Tuning a minibinder against SRP19

The target is the signal recognition particle 19 kDa protein (SRP19) from Thermoprotei, an RNA-binding component of the particle that directs new proteins to membranes.

Target sequence: MGGSKRVVVVWPQYLDLTLPRRLGRKLPKNYSVAKPTLDELVSACKELKLECVAERDAKYCRTWYLGGSGRIIIHVSDDVRKLDLLKALSNKIRELRAMSSRSLPRSER

The site consists largely of loops, with contributions from helices and strands, and it mixes aromatic side chains with positively charged ones. The binder, a 77-residue miniprotein, meets it with three strands and a loop.

Starting binder sequence: GVRVRIFRDGNNITIEIRKRGKRIDLNARREERGGRTVYLVSPPQIYPEDEDPPPYKPLKSRISEREFIERIRRLLQ

Computed backbone of the complex, before any changes:
Amino acid sequence: MGGSKRVVVVWPQYLDLTLPRRLGRKLPKNYSVAKPTLDELVSACKELKLECVAERDAKYCRTWYLGGSGRIIIHVSDDVRKLDLLKALSNKIRELRAMSSRSLPRSER
Amino acid sequence: GVRVRIFRDGNNITIEIRKRGKRIDLNARREERGGRTVYLVSPPQIYPEDEDPPPYKPLKSRISEREFIERIRRLLQ
């Protein structure tokens, strides 16, 4: 039955274009964003209308020594592929970043 | 079989072991104490290999280099 739900864990490292795949990146760099934050993941999740919970103190296993990034836990239907979810989150973060840069005040006025 | 990956940045170490459908993470920091090398280690975390990793657990125990190597050897069994 394709309507059941499951939980997907997303670590910010999965989308981080500044990390090699060896350190946790799961997307090709051209689908990734630089140093995504937990807050950006939460915002992307809300924009995608997904139910999610943030765990702000979590540290990723391969990079624990770099500090905590947090992680997000997302409820999706069982038919959502994890890679497609990661791409959607990454693209949404790019969109949100682009909107923020367009709202910067112009100088020299 | 058994696959081992080591992630290292200076004195900070993660050892990832994959065997029999499980993943085992062991985190450590190498320290020098009184001219001897010791390792401050976390408890190993064992979880299904196809699951996302759980959060890092804090380093808890200081052990000798001999004990650290012996722990790794046992985890590789």
């Amino acid at each position: 039955m394709g309507g059941s739900k499951r939980v997907v864990v997303v670590w910010p490292q999965y989308l981080d274009l500044t990390l090699p795949r060896r350190l946790g990146r799961k997307l090709p760099k051209n689908y990734s964003v630089a140093k995504p934050t937990l807050d950006e993941l939460v915002s992307a999740c809300k924009e995608l209308k997904l139910e999610c919970v943030a765990e702000r103190d979590a540290k990723y296993c391969r990079t624990w020594y770099l500090g905590g990034s947090g992680r997000i836990i997302i409820h999706v239907s069982d038919d959502v592929r994890k890679l497609d979810l990661l791409k959607a989150l990454s693209n949404k973060i790019r969109e949100l970043r682009a909107m923020s840069s367009r709202s910067l005040p112009r100088s020299e006025r | 079989g058994v696959r081992v990956r080591i992630f290292r940045d200076g004195n900070n170490i993660t050892i990832e072991i994959r065997k029999r459908g499980k993943r085992i993470d062991l985190n450590a920091r190498r320290e020098e104490r009184g001219g001897r090398t010791v390792y401050l280690v976390s408890p190993p975390q064992i979880y299904p290999e196809d699951e996302d990793p759980p959060p890092y657990k804090p380093l808890k125990s200081r052990i000798s280099e001999r004990e650290f190597i012996e722990r790794i050897r046992r985890l590789l069994q």

All structures and effects on binding described here are computed estimates, not measured results. Each trial mutates the running best, which at first is the starting design.

1. With D9E applied, binding to the target is predicted to be maintained. Binder position 9, on the first strand, rests against target Y65 as either aspartate or glutamate. The extra methylene preserves the charge and finds no new partner, and the starting design stays.

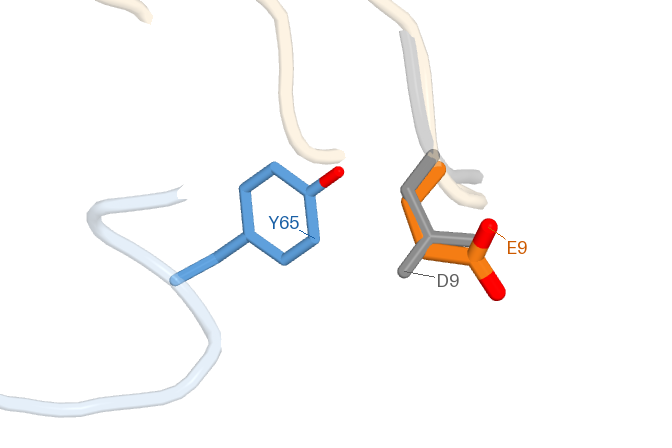
D9E beside target Y65, with the old side chain in gray, the new one in orange and the target in blue. Each close-up shows one of several predicted models, with close polar atoms joined by dashes; the text counts only contacts that most of the models share.

2. N27A is neutral for predicted binding. On the binder's third strand, N27 lies against target W64 and hydrogen-bonds to it. Alanine keeps the packing without the bond, which suggests that this bond adds little. The mutation is not kept.

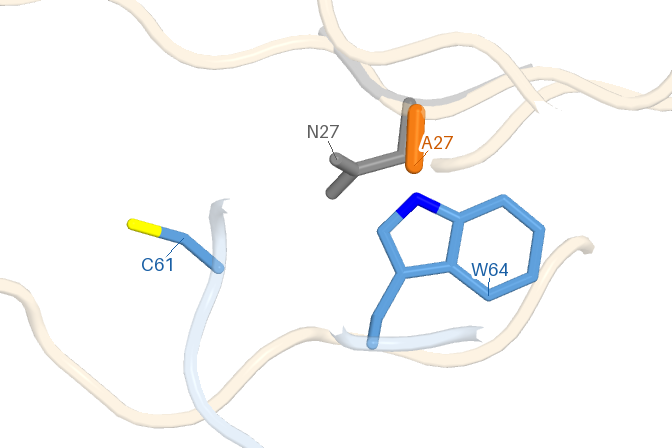
N27A with target C61 and W64.

3. Modelled binding strength for the F7Q, N12Q, D25T variant is far lower than for the running best. Binder F7 originally sits against target R22, L23 and R62, and binder N12 against target W64 and Y65, while binder D25 only grazes target C61. The variant cannot be placed reliably and is dropped. Losing a ring that can cover the arginine side chains is a plausible cause, though the three mutations cannot be separated.

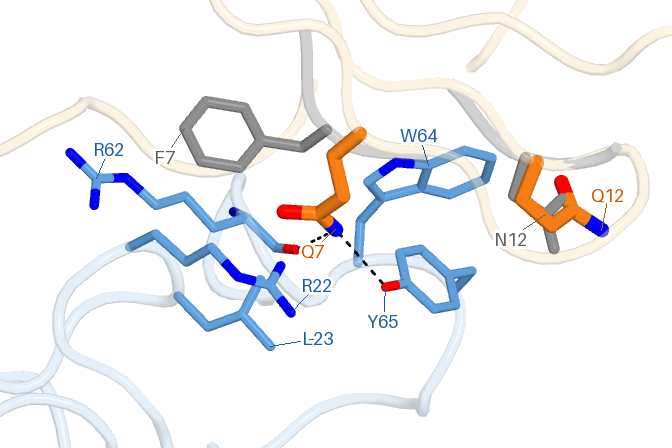
F7Q and N12Q with target R22, L23, R62, W64 and Y65.

4. With E16A applied, binding is expected to be reduced. E16, on the binder's second strand, forms a salt bridge with target R62, which also has binder R5, R18 and R23 nearby. The variant's placement is uncertain, but removing the acid probably leaves repulsion among these arginines less well offset. E16 stays.

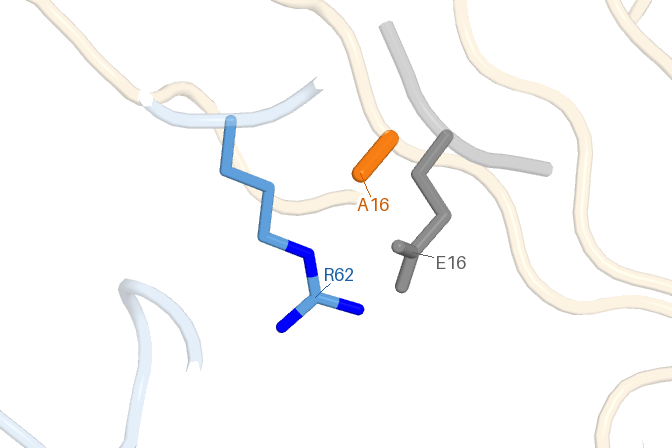
E16A with target R62.

5. The combination of T14S, R23K and D52S is strongly unfavorable for predicted binding. Binder T14 hydrogen-bonds to target W64 and the C61 backbone, and binder R23 lies near target R62. In the binder loop, D52 nestles against target V9 and Y14, hydrogen-bonds to that tyrosine and pairs with target K82. No dependable complex emerges, and the set is discarded. The first two changes are conservative, so suspicion falls on D52S, which removes both charge and reach.

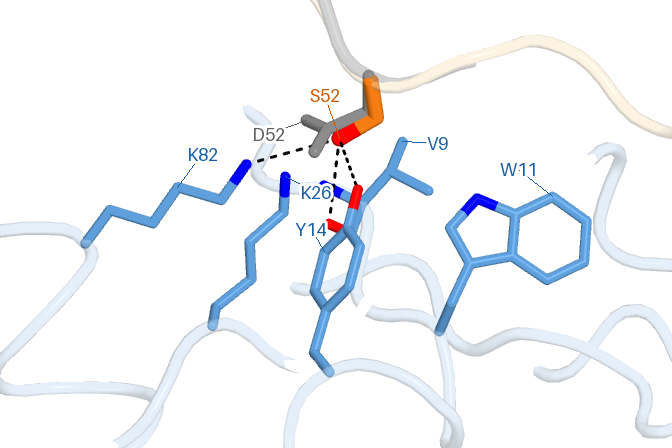
D52S with target V9, W11, Y14, K26 and K82.

6. Computed binding strength for the D9H, P54M variant is higher than for the running best. Histidine keeps the contact with target Y65, where a ring may suit the tyrosine better than an acid does. Binder loop position 54 stays peripheral, brushing target W11 and R71 as proline, and W11 and C61 as methionine. Binder E16 also gains packing against target R62. Neither mutation can take sole credit, and both are carried forward.

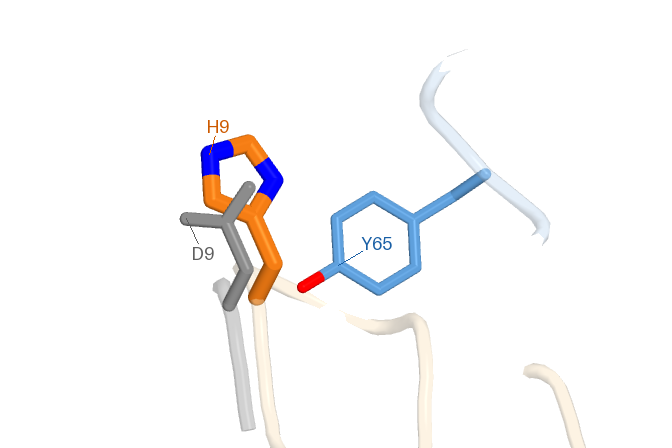
D9H with target Y65.

7. With M54Q applied, predicted binding is essentially unchanged. Glutamine, like methionine, only skims target W11 and C61, which may be why its greater polarity matters little. The running best keeps M54.

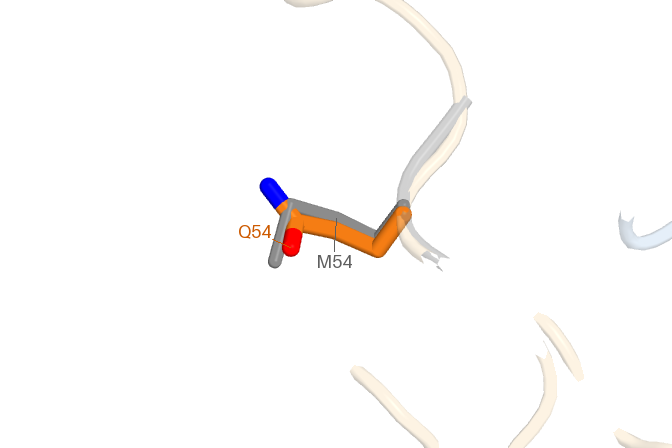
M54Q, with no target residue near enough to be drawn.

8. Together, E16D, R18K and D52Q are highly unfavorable for modelled binding. E16D shortens the acid that pairs with target R62, R18K retains a positive charge near that arginine, and D52Q neutralizes the partner of target K82. The new contacts are uncertain, but disturbing both salt bridges at once could explain the loss. None of the three is kept.

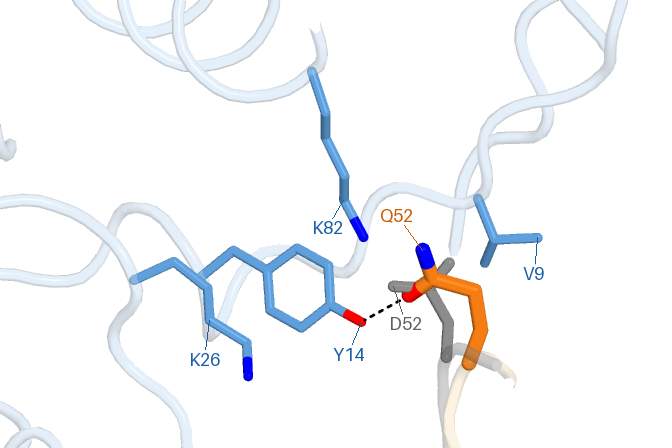
D52Q with target V9, Y14, K26 and K82.

9. Predicted binding for the H9G, D52L, L59M variant is much weaker than for the running best. Glycine removes the side chain that meets target Y65, and methionine replaces a leucine lying against target W64. Leucine at binder position 52 can supply neither the hydrogen bond to target Y14 nor the charge for target K82. With no trustworthy placement, the share of each change is unknown, and the variant is set aside.

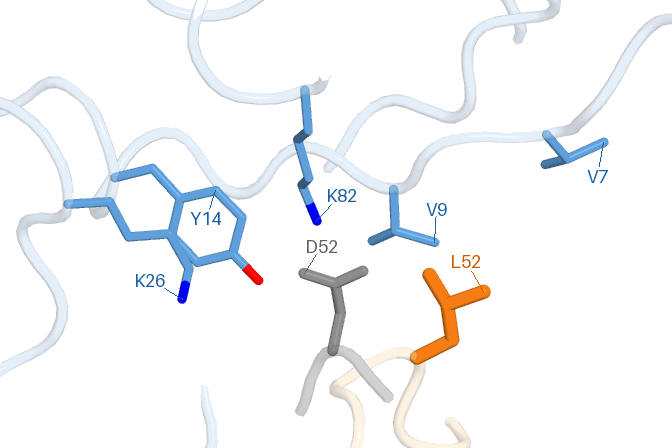
D52L, overlaid on the earlier design's pose, with target V7, V9, Y14, K26 and K82.

10. With P55S applied, binding is expected to hold steady. In the binder loop, proline fits against target W11, A58 and R71, whereas serine makes a backbone-to-backbone hydrogen bond with target K59. Binder H9 gains a hydrogen bond to target Y65, and binder D52 gains a backbone hydrogen bond with target W11 and a salt bridge with target K26. Meanwhile, binder T14 loses its bond to target C61, and binder E16 and R29 lose packing against target R62 and W64, respectively. Gains and losses appear to cancel, and P55 stays.

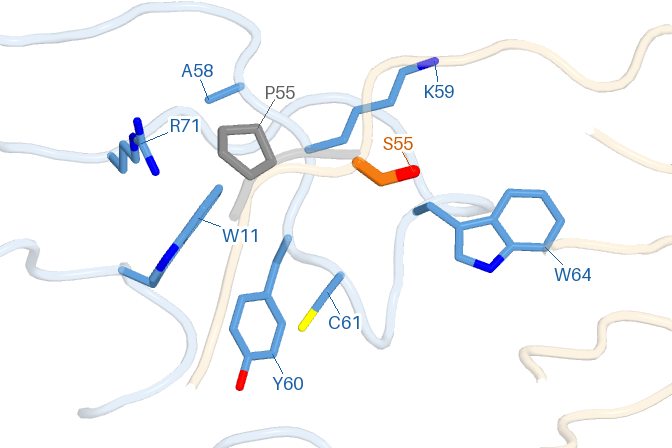
P55S with target W11, A58, K59, R71 and neighboring residues.

11. The combination of T14A, A28S and Y56I is strongly favorable for predicted binding. In the binder loop, isoleucine preserves the tyrosine's backbone hydrogen bond with target K59 and its packing against target K59 and W64, and it adds contact with target C61. Alanine gives up the threonine's hydrogen bonds, binder position 28 remains marginal to target W64, and binder R29 loses its contact with that ring. Compact nonpolar side chains may fit this patch better, although no mutation is tested alone. All three are carried forward.

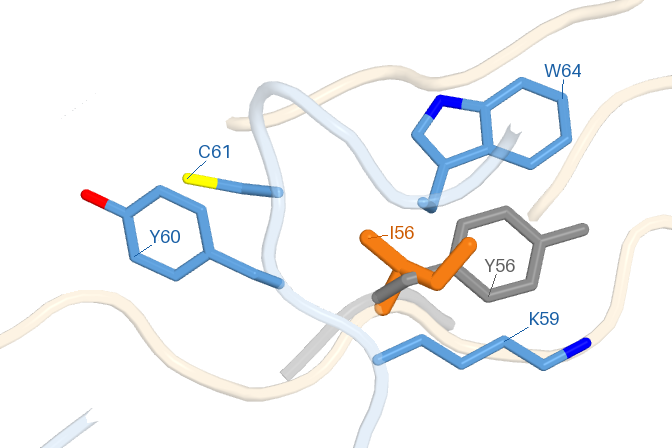
Y56I with target K59, Y60, C61 and W64.

12. Modelled binding strength for the L59A variant is higher than for the running best. The binder's loop leucine leans on target W64, while alanine has no lasting contact with the target. Binder A14 now settles against W64, and binder I56 loses its packing with target K59. Trimming the leucine may let the tryptophan sit closer to the second strand, though the contacts alone do not establish why this helps. L59A joins the running best.

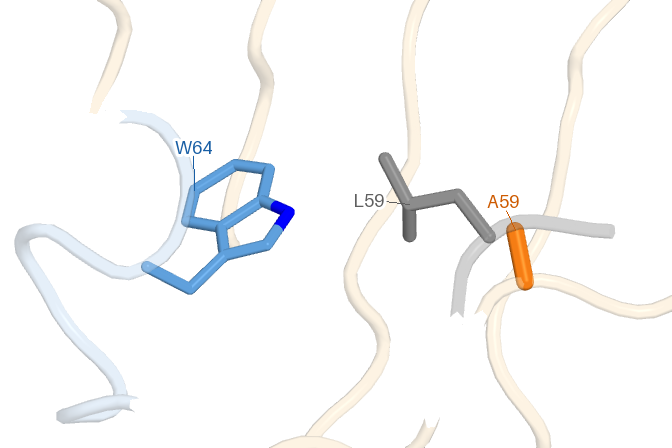
L59A with target W64.

13. With R5T, F7M and D25E applied, predicted binding is sharply reduced. Binder R5 lies near the like charges of target R22 and R62, binder F7 rests on both arginines, and binder D25 hardly reaches target C61. The variant has no well-defined bound position and is dropped. Any relief from removing a positive charge seems outweighed, perhaps by loss of the flat aromatic ring.

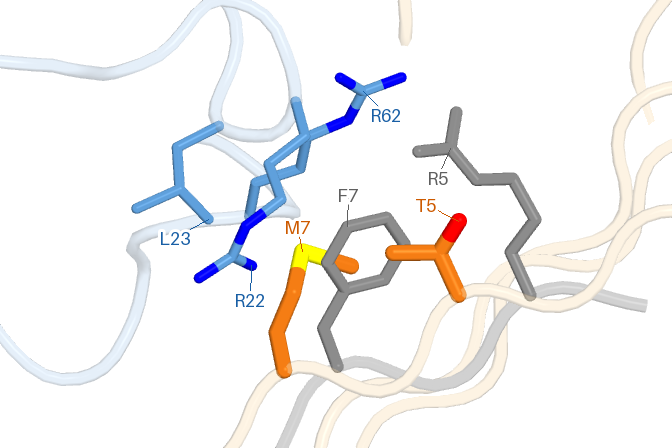
F7M and R5T with target R22, L23 and R62.

14. D52W is highly unfavorable for computed binding. A bulky, uncharged indole replaces the small acid that engages target V9, Y14 and K82, and no reliable complex is found. This single mutation shows that the position matters by itself. Crowding may contribute, but loss of the carboxylate is the feature shared with the serine, glutamine and leucine variants. D52 stays.

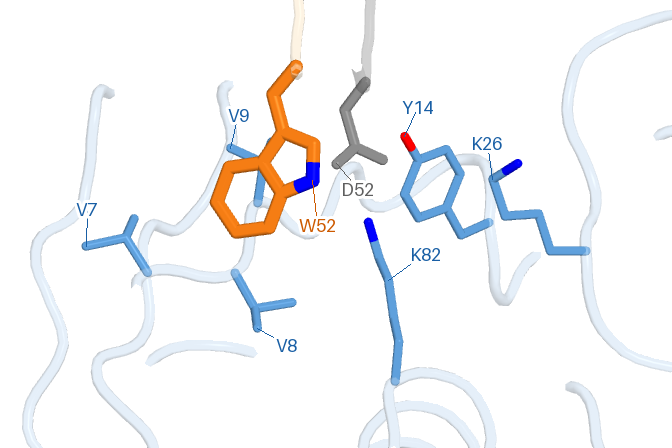
D52W, overlaid on the earlier design's pose, with target V7, V8, V9, Y14, K26 and K82.

15. Expected binding strength for the E16I, N27F, P53D variant is far below that of the running best. E16I removes the salt bridge to target R62. Binder N27, which by now hydrogen-bonds to the target C61 backbone while touching W64, becomes a large ring. Binder P53, which lies against target Y60 and C61 and makes a backbone hydrogen bond to target W11, becomes a more flexible, charged residue. Any of these could hurt, and the new arrangement is unresolved. The set is discarded.

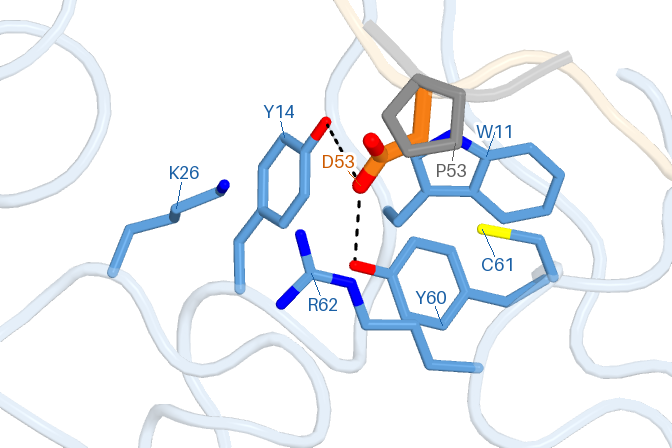
P53D with target W11, Y60, C61 and neighboring residues.

16. With R5P, A14K and E16D applied, modelled binding is greatly reduced. Proline may distort the binder's first strand near target R22, lysine puts a long cation where alanine meets target W64, and aspartate shortens the reach toward target R62. These remain possibilities, since the variant cannot be positioned with confidence. The running best is unchanged.

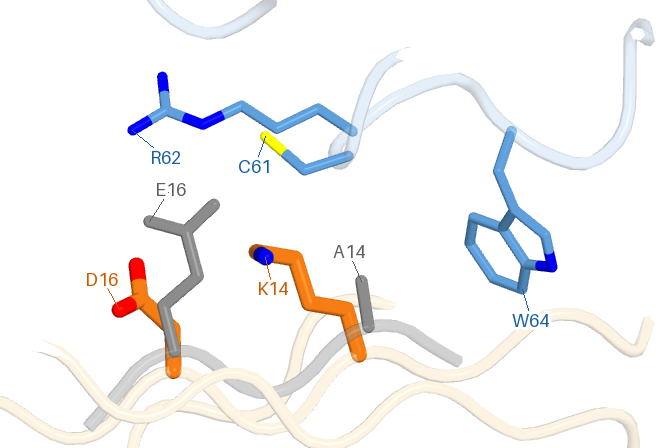
A14K and E16D, overlaid on the earlier design's pose, with target C61, R62 and W64.

17. Together, R5Y, S28K and P55Q are strongly unfavorable for predicted binding. Tyrosine replaces a charge near target R22 and R62, lysine adds one at the fringe of target W64, and glutamine replaces the proline against target W11, A58 and R71. Serine is tolerated at binder position 55 in trial 10, so losing proline need not be the cause. The new contacts are too uncertain to explain the result, and the variant is not kept.

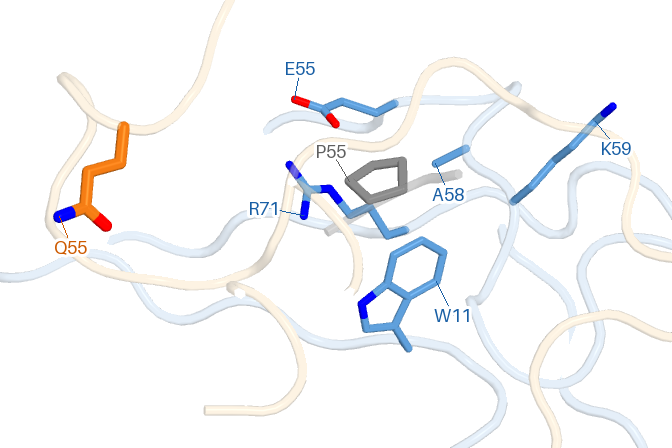
P55Q, overlaid on the earlier design's pose, with target W11, E55, A58, K59 and R71.

18. Computed binding strength for the I6T variant is lower than for the running best. This first-strand position retains its backbone hydrogen bond to target R22, and binder I56 regains packing with target K59, so the contacts do not explain the decline. Isoleucine may support the binder's own fold better than the smaller, polar threonine. I6 stays.

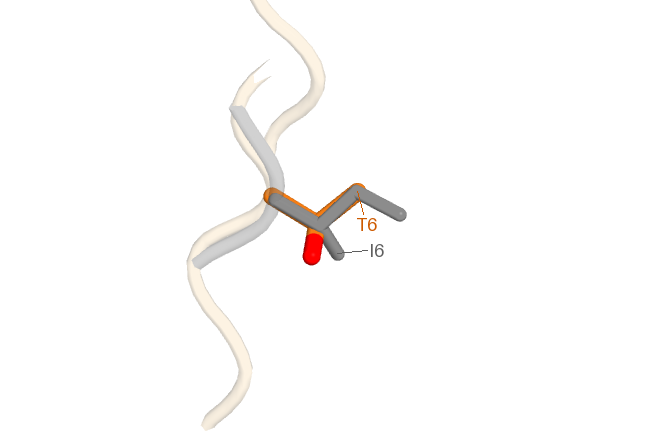
I6T, with no target residue near enough to be drawn.

The overall best is the design from trial 12, carrying D9H, T14A, A28S, P54M, Y56I and L59A. Its interface is modelled with confidence, and its predicted binding is far better than that of the starting design.

Final binder sequence: GVRVRIFRHGNNIAIEIRKRGKRIDLNSRREERGGRTVYLVSPPQIYPEDEDPMPIKPAKSRISEREFIERIRRLLQ

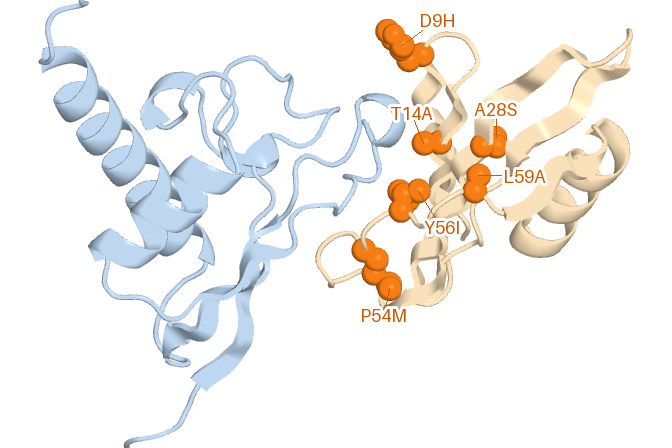
The final complex, with the target in pale blue, the binder in pale orange and side chains that differ from the start as orange spheres.

The predictions favor a binder that meets this target's positive charges with well-placed acids. Binder D52 serves target Y14 and K82, and binder E16 pairs with target R62. Every variant that changes either one fares worse, including a single mutation at each position.

Around target C61 and W64, they favor compact nonpolar side chains, with alanine at binder position 14 and isoleucine at 56, plus a small residue at 59. Rings appear suitable at binder F7, against target R22 and R62, and at binder H9, against target Y65, while binder P53 fits target Y60 and C61. Of these preferences, only the one at position 59 rests on a single mutation. Binder position 6 prefers isoleucine to threonine, whereas positions 27, 54 and 55 each tolerate at least one substitution.

The predictions argue against neutralizing either key acid and, less certainly, against shortening binder E16, removing the ring of binder F7, or placing bulky or positive side chains beside target W64.